Engineer: The target is a response regulator receiver domain-containing protein from Rhodoferax: MKANSFKSDLIDILVVDDVPDAAESLAMLLEIDGYSVRMAFSAQDALDAIETSTPLCVLLDIAMPGMDGLDLARHLRAKFGDDVILVAVTGSSTLDPRVNAAFALVDHHFVKPVLASDIQKLFPPQRT

The starting binder is a nanobody, numbered sequentially along its chain: EVKLVESGGGLVQPGGSLRLSCAASGSISIFFQMGWYRQTPGKQRDLVADIYSIGVTHYGDSVKGRFTISRDNTKNTVYLQMNSLKPEDTAVYYCYGKTRKLVEYWGQGTQVTVSS

Modelled complex:
């Protein structure tokens, strides 16, 4: 008997950040901890990725210059409601007005750098 | 507050099947994630299976291919269909739910015993 474990064992996370090095660094950290991670470097790339497969969690940089991070969050809430965990990720504190605007849309927000332990809180432990 | 109540446990022979139900006292749509853990004496609770709000499911390695989790929002119930049961599946099975605000809910547990 053969288990197809890697499909059902991996939590699918989409990282959205228009700074490729930032997205890649976070993606690598999460992959080491056993998550399935995809990256998108624009709002459109994120929408294309989601059409391919709906992630359980989207980490998006609300403060992305030249990118509609807040508009992406609105779109995802309109399309998926509460079915997807949305997490705002910023380089600034929660006092940033853009982060405050996101509070009604996202479930959580983290200030960079995001730790794997922050993400682990969102999903059930294997043992308790 | 919402309560989770398990049913469907019992004694079954190896190779047999059981269907566990977890009925919620309120809408299960509040749960981002629902699932089942199991516990044998002296051990921690192990994740058996879970189902997320978007319908994605996840299974522990030892049950993959034999167990199926599903949810019925109209009945506010989550099910665990357990086929090809083995003695090592003997445990107390707990229903579990987590909201997207990270509030956790647990049922009281139901005993499953697989023995000839």
């Amino acid at each position: 008997m053969k288990a197809n474990s890697f499909k059902s064992d991996l939590i699918d996370i989409l990282v959205v950040d228009d700074v490729p090095d930032a997205a890649e660094s976070l993606a690598m950290l999460l992959e080491i901890d056993g998550y399935s991670v995809r990256m998108a470097f624009s709002a459109q790339d994120a929408l294309d990725a989601i059409e391919t497969s709906t992630p359980l969690c989207v980490l998006l940089d609300i403060a992305m210059p030249g990118m509609d991070g807040l508009d992406l969050a609105r779109h995802l809430r309109a399309k998926f409601g509460d079915d997807v965990i949305l997490v705002a990720v910023t380089g600034s504190s929660t006092l940033d007005p853009r982060v405050n605007a996101a509070f009604a849309l996202v479930d959580h927000h983290f200030v960079k750098p995001v730790l794997a332990s922050d993400i682990q809180k969102l999903f059930p432990p294997q043992r308790t | 507050e919402v309560k989770l109540v398990e049913s469907g446990g019992g004694l079954v022979q190896p190779g047999g099947s059981l269907r566990l139900s977890c009925a919620a006292s309120g809408s299960i749509s509040i749960f981002f994630q629902m699932g089942w853990y199991r516990q044998t004496p002296g051990k921690q609770r192990d994740l058996v299976a879970d189902i997320y709000s978007i319908g994605v499911t996840h299974y522990g390695d030892s049950v993959k291919g034999r167990f199926t989790i599903s949810r019925d929002n109209t009945k506010n119930t989550v099910y665990l269909q357990m086929n090809s049961l083995k003695p090592e599946d003997t445990a107390v099975y707990y229903c579990y739910g987590k909201t997207r605000k990270l509030v956790e809910y647990w049922g009281q547990g139901t005993q499953v015993t697989v023995s000839s």

How does it sit?

Analyst: All structures and binding effects here are computed, not measured. The binder's framework, including Tyr37 and Gln44 to Leu47, holds the target's C-terminal tail. Its CDR1 and CDR2 loops cover a hydrophobic patch formed by the target's Leu56, Ile85 and Phe123, while CDR3 reaches the target's Asp82, Asp107 and His108.

Engineer: Does F32H, in CDR1, weaken or strengthen the grip on the target?

Analyst: It weakens the predicted grip. The binder's Phe32 rests against the target's Ile85 and Phe123, and with histidine there is no reliable placement. A smaller, more polar ring probably covers that patch less well.

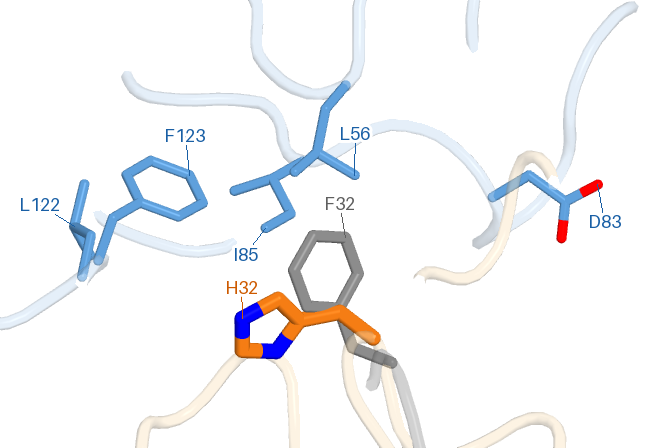
F32H, with the old side chain in gray, the new one in orange, and target residues including Ile85 and Phe123 in blue. Throughout, dashed lines are the polar contacts of just the one model drawn; the text goes by what most predictions agree on, which may be fewer bonds.

Engineer: How does binding shift, if at all, with F32L?

Analyst: Predicted binding shifts downward. The docking is again uncertain, although leucine is hydrophobic. That suggests greasiness alone cannot replace phenylalanine against the target's Ile85 and Phe123, and that reach or shape matters too.

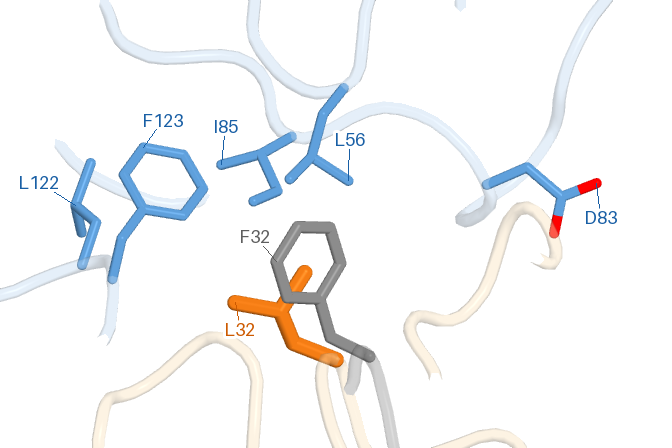
F32L beside the target's Ile85 and Phe123.

Engineer: True or false: compared with the baseline, Y52F in CDR2 changes binding very little.

Analyst: False; modelled binding deteriorates. The binder's Tyr52 lies against the target's Leu56 and Phe123. Phenylalanine lacks only the hydroxyl, yet the complex becomes doubtful. No hydrogen bond is seen for that hydroxyl, so the contacts leave the loss unexplained.

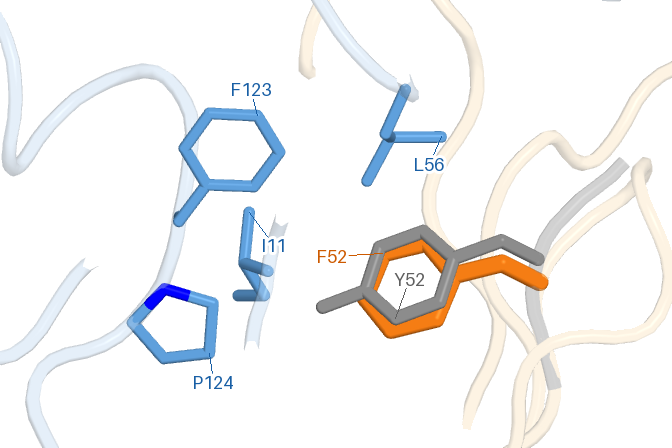
Y52F near the target's Leu56 and Phe123.

Engineer: Is the grip tighter or looser with L102D, in CDR3?

Analyst: Looser, as predicted. The binder's Leu102 nestles among the target's His108, Lys121 and Leu122, whereas the aspartate variant finds no dependable position. Even with a lysine nearby, a short charged group seems a poor substitute for nonpolar packing.

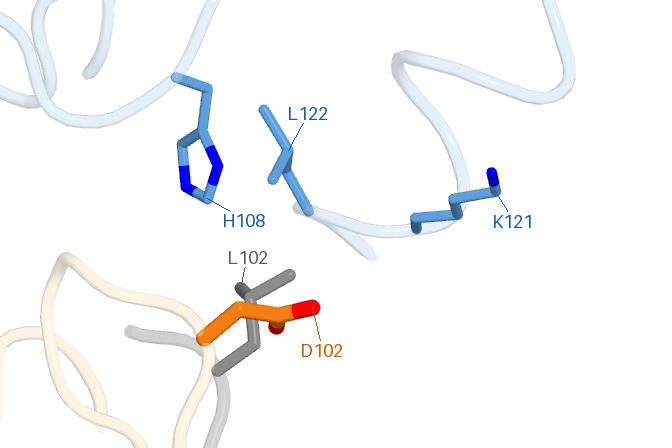
L102D with the target's His108, Lys121 and Leu122.

Engineer: Which way does L102W move binding?

Analyst: Downward, in the prediction. Tryptophan offers more hydrophobic surface, but leucine's fit with the target's His108, Lys121 and Leu122 gives way to an uncertain arrangement. The double ring may be too bulky there.

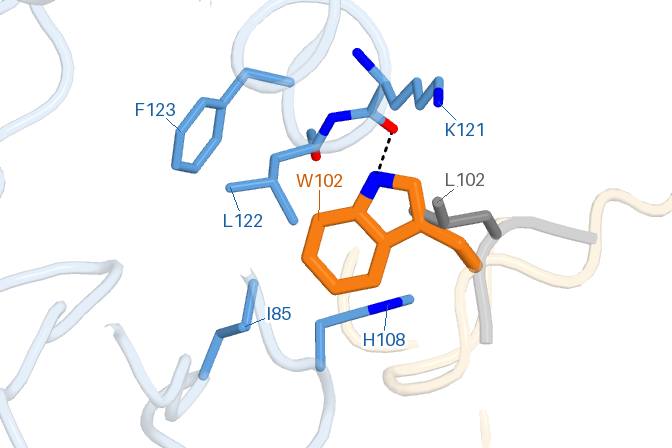
L102W among the target's His108, Lys121, Leu122 and Phe123.

Engineer: True or false: H58L, in CDR2, makes little difference.

Analyst: False; predicted binding improves, and this becomes the baseline. The binder's His58 only grazes the target's Leu10, while leucine settles against the target's Ile11, a natural nonpolar partner.

The binder also moves. Its Thr57 and Tyr59 gain backbone hydrogen bonds to the target's Asp9 and Ser8, respectively, while its Gln33 and Tyr37 lose their hold on the tail. The benefit may come from that whole rearrangement.

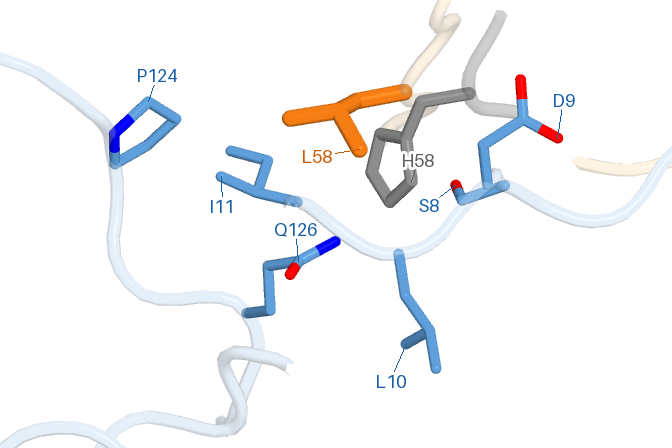
H58L near the target's Asp9, Leu10 and Ile11.

Engineer: Does Y59G, next door, strengthen or weaken the hold?

Analyst: It weakens the modelled hold. The binder's Tyr59 bonds to the target's Ser8 through its backbone, which glycine retains, yet no clear binding mode emerges. Added flexibility could be responsible, but the contacts cannot settle that.

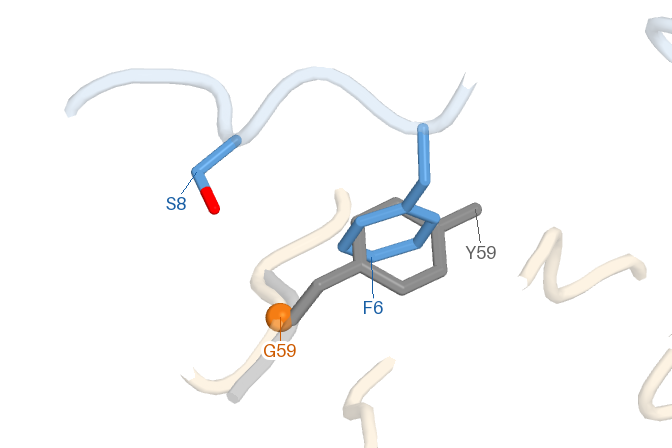
Y59G beside the target's Phe6 and Ser8.

Engineer: How does binding shift with Y52D?

Analyst: Sharply downward, by prediction. In this baseline the binder's Tyr52 touches the target's Ile11 as well as Leu56 and Phe123. The aspartate variant has no trustworthy placement, plausibly because it trades a broad ring for a charge among hydrophobic groups.

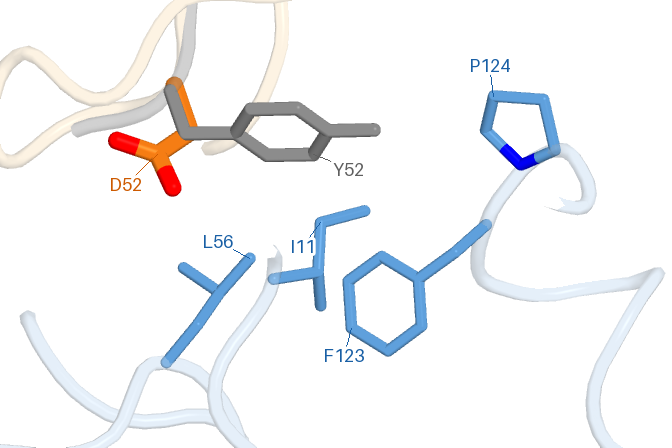
Y52D laid onto the earlier design's pose, with the target's Ile11, Leu56 and Phe123.

Engineer: True or false: Y52R, S53G and L102E together leave binding about the same.

Analyst: False; computed binding deteriorates badly, and the docking is unresolved. Charges replace the binder's Tyr52 and Leu102, both packing residues, and glycine replaces its Ser53, which here just brushes the target's Asp82 and Asp83. This step cannot divide the blame among the mutations.

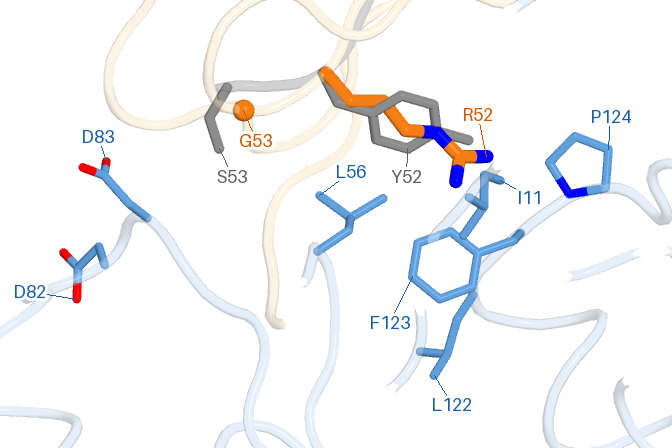
Y52R and S53G laid onto the earlier design's pose, near the target's Leu56, Asp82, Asp83 and Phe123.

Engineer: Does L102P loosen or tighten the grip?

Analyst: It loosens the predicted grip greatly, leaving no convincing complex. Proline has less reach than leucine toward the target's His108, Lys121 and Leu122, and its constrained backbone may also distort CDR3.

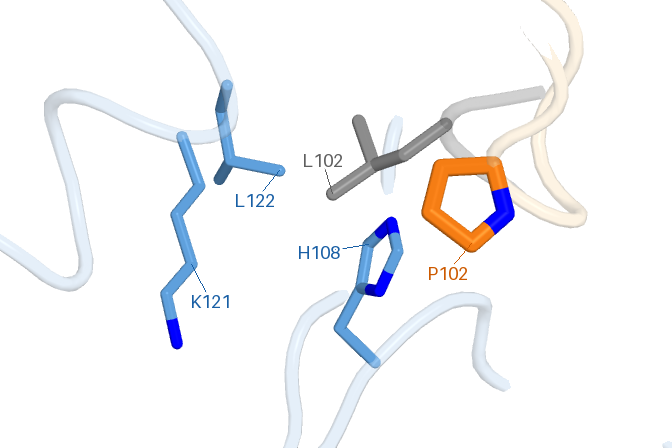
L102P laid onto the earlier design's pose, with the target's His108, Lys121 and Leu122.

Engineer: What shift, if any, comes with R100G in CDR3?

Analyst: A steep drop in expected binding. The binder's Arg100 forms salt bridges with the target's Asp82 and Asp107, plus a backbone hydrogen bond to its His108. With glycine the placement is unreliable. Those bridges apparently outweigh any repulsion from the target's nearby Arg77, though a floppier loop may also contribute.

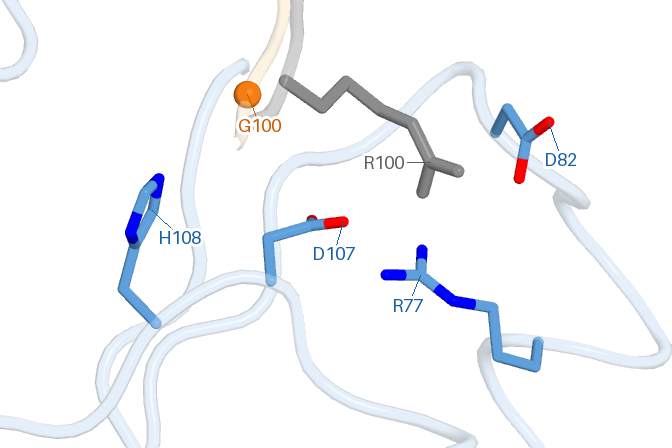
R100G laid onto the earlier design's pose, with the target's Arg77, Asp82, Asp107 and His108.

Engineer: True or false: Q33E, in CDR1, hardly affects binding.

Analyst: False; modelled binding improves, and the mutation is kept. The binder's Gln33 only skims the target's Leu122 and Pro124, and glutamate makes no lasting contact. The neighboring Phe32 gains packing against the target's Val84, so the benefit may be indirect.

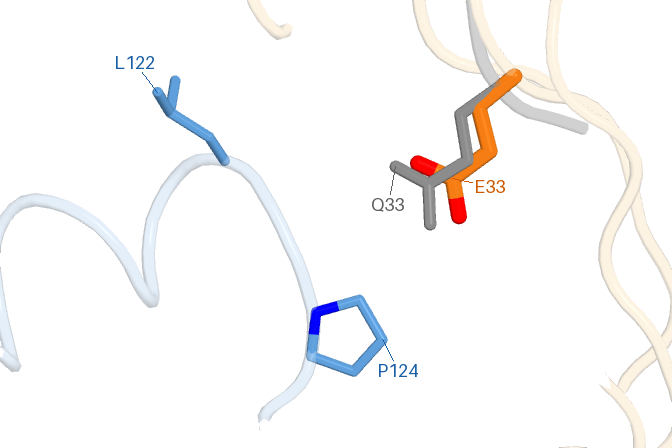
Q33E near the target's Leu122 and Pro124.

Engineer: Is the hold stronger or weaker with S53H, in CDR2?

Analyst: Much weaker, in the prediction. The binder's Ser53 lies against the target's Asp83 and hydrogen-bonds to its backbone. Histidine keeps that, adds a bond to the backbone of the target's Asp82, and the binder's Tyr52 regains the target's Ile11.

However, the binder's Phe32 loses the target's Val84, and its Tyr59 loses the target's Lys7 and Ser8. Accommodating the ring seems to cost more elsewhere than it earns locally.

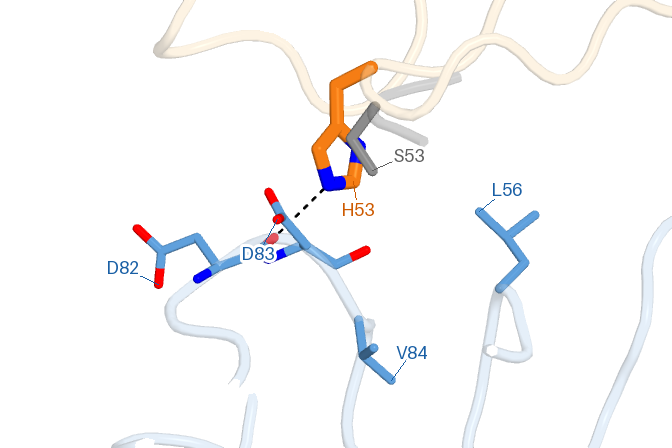
S53H with the target's Asp82, Asp83 and Val84.

Engineer: How does binding move with I54L, also in CDR2?

Analyst: Predicted binding moves upward, giving a new baseline. Leucine keeps isoleucine's contacts with the target's Leu56 and Asp83 and also reaches the target's Thr54. The two side chains are equal in size, so branching farther from the backbone probably gives the better fit.

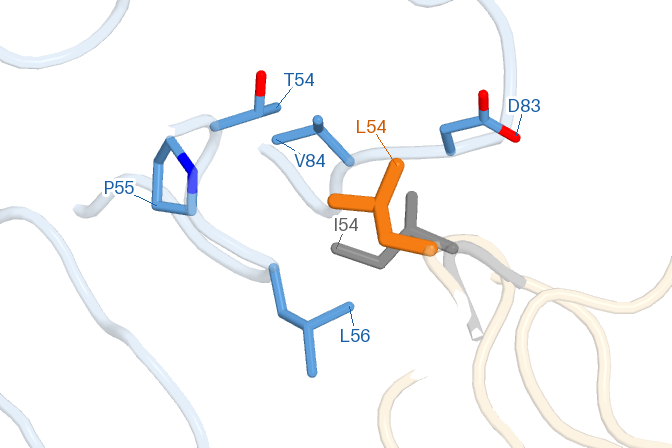
I54L with the target's Thr54, Leu56 and Asp83.

Engineer: True or false: combining F32R with D50A and S53K, both in CDR2, changes little.

Analyst: False; computed binding improves, and all three carry forward. The binder's Phe32 by now contacts the target's Leu56, Asp83, Val84, Ile85 and Phe123. Arginine keeps only Ile85, but adds a salt bridge to the target's Asp107 and a hydrogen bond to its Asp82 backbone, despite sitting near its Arg77.

The binder's Ala50 grazes the target's Pro124, where aspartate had no stable partner. Its Lys53 still leans on the target's Asp83, without serine's hydrogen bond.

Engineer: Does the binder stay in place?

Analyst: It shifts. Its Glu33 meets the target's Pro124 and its Tyr37 recovers the tail, while its Tyr52 leaves the target's Phe123 and its Thr57 releases the target's Asp9. Extra positive charge plausibly suits this aspartate-rich surface, but no single mutation can take the credit.

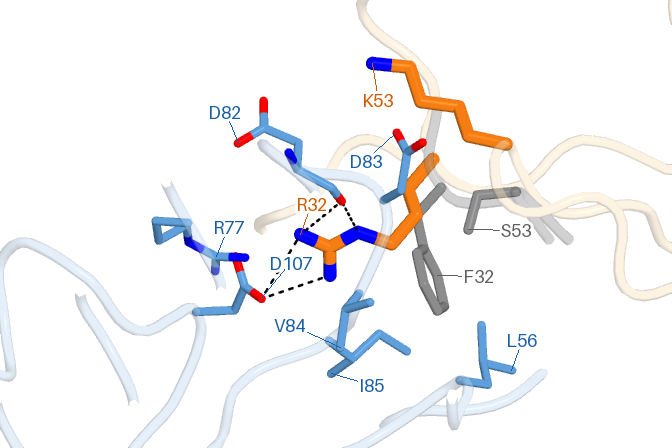
F32R and S53K near the target's Arg77, Asp82, Asp83, Ile85 and Asp107.

Engineer: Does Y52V strengthen or weaken this baseline's grip?

Analyst: It greatly weakens the predicted grip. The binder's Tyr52 now rests only on the target's Leu56, yet with valine the binding mode is unclear. Valine is hydrophobic but probably too short to fill the ring's space.

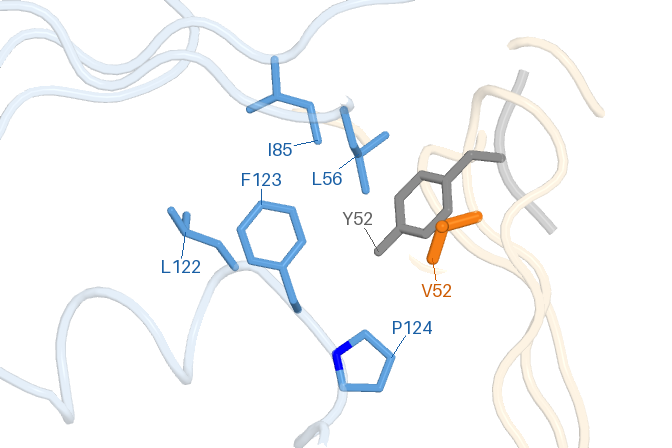
Y52V near the target's Leu56, Ile85 and Phe123.

Engineer: How does binding shift with R32H and K53R, plus Y96N in CDR3?

Analyst: Far downward, as modelled. The binder's His32 keeps the target's Ile85 but loses arginine's links to Asp82 and Asp107. Its Arg53 turns packing on the target's Asp83 into a salt bridge, and its Asn96 loses tyrosine's faint touch on the target's Pro124.

The binder moves, regaining the target's Phe123 and Asp9 while its Glu33 and Tyr37 let go of the tail. The new bridge evidently cannot offset the losses, though the mutations' effects are inseparable.

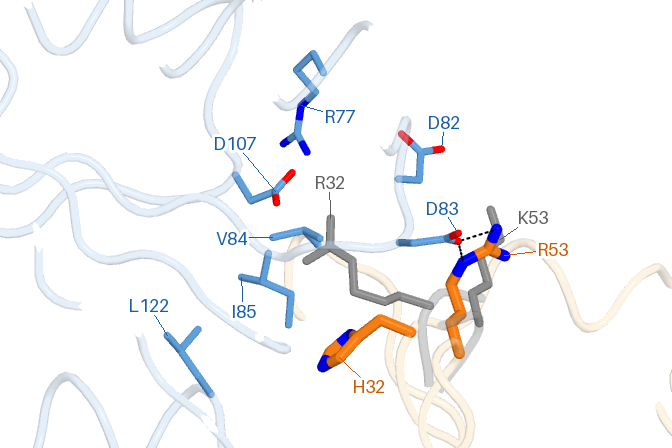
R32H and K53R near the target's Asp82, Asp83, Ile85 and Asp107.

Engineer: True or false: Y52N has little effect on binding.

Analyst: False; expected binding deteriorates severely. Tyrosine's packing against the target's Leu56 gives way to an ill-defined complex. Asparagine is uncharged, which suggests that losing the large ring is damaging even when no charge is introduced.

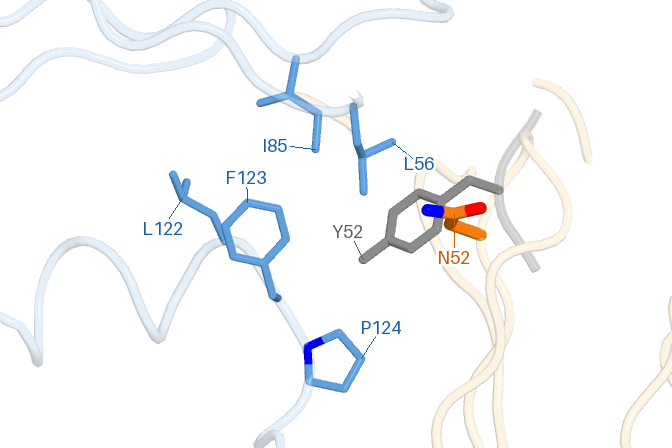
Y52N near the target's Leu56, Ile85 and Phe123.

Engineer: Which design comes out best overall?

Analyst: The one carrying F32R, Q33E, D50A, S53K, I54L and H58L. It has a confidently modelled interface and is predicted to bind far better than the start.

Its sequence is: EVKLVESGGGLVQPGGSLRLSCAASGSISIFREMGWYRQTPGKQRDLVAAIYKLGVTLYGDSVKGRFTISRDNTKNTVYLQMNSLKPEDTAVYYCYGKTRKLVEYWGQGTQVTVSS

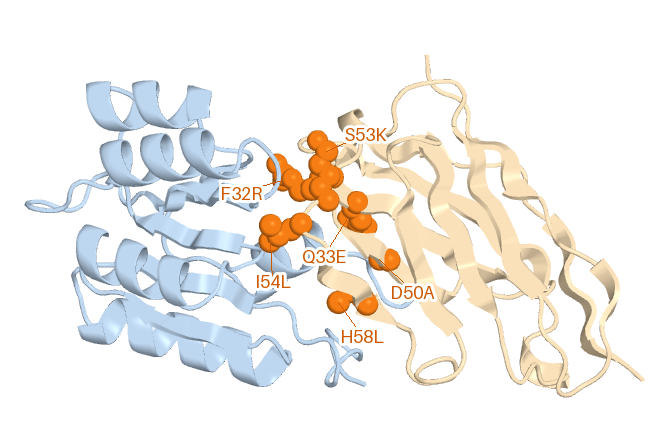
The final complex, with the target in pale blue, the binder in pale orange and side chains that differ from the start as orange spheres.

Engineer: So what does this target want from a binder?

Analyst: The predictions favor positive side chains facing the target's Asp82 and Asp107: Arg100 on the binder, and Arg32 when accompanied by Ala50 and Lys53. They favor nonpolar packing from the binder's Tyr52 and Leu54 against the target's Leu56, from its Leu58 against the target's Ile11, and from its Leu102 against the target's His108. Glutamate is preferred over glutamine at binder position 33.

The binder's framework holds the tail through Tyr37, backbone hydrogen bonds from Arg45 and Leu47, and a salt bridge from Asp46 to the target's Arg127, although no step tests these residues.

On the binder, the predictions argue against replacing Tyr52, even with phenylalanine, and against aspartate, tryptophan or proline at 102. They also disfavor glycine at 59 or 100, histidine or leucine at 32, and histidine at 53, where an added hydrogen bond comes with lost contacts elsewhere.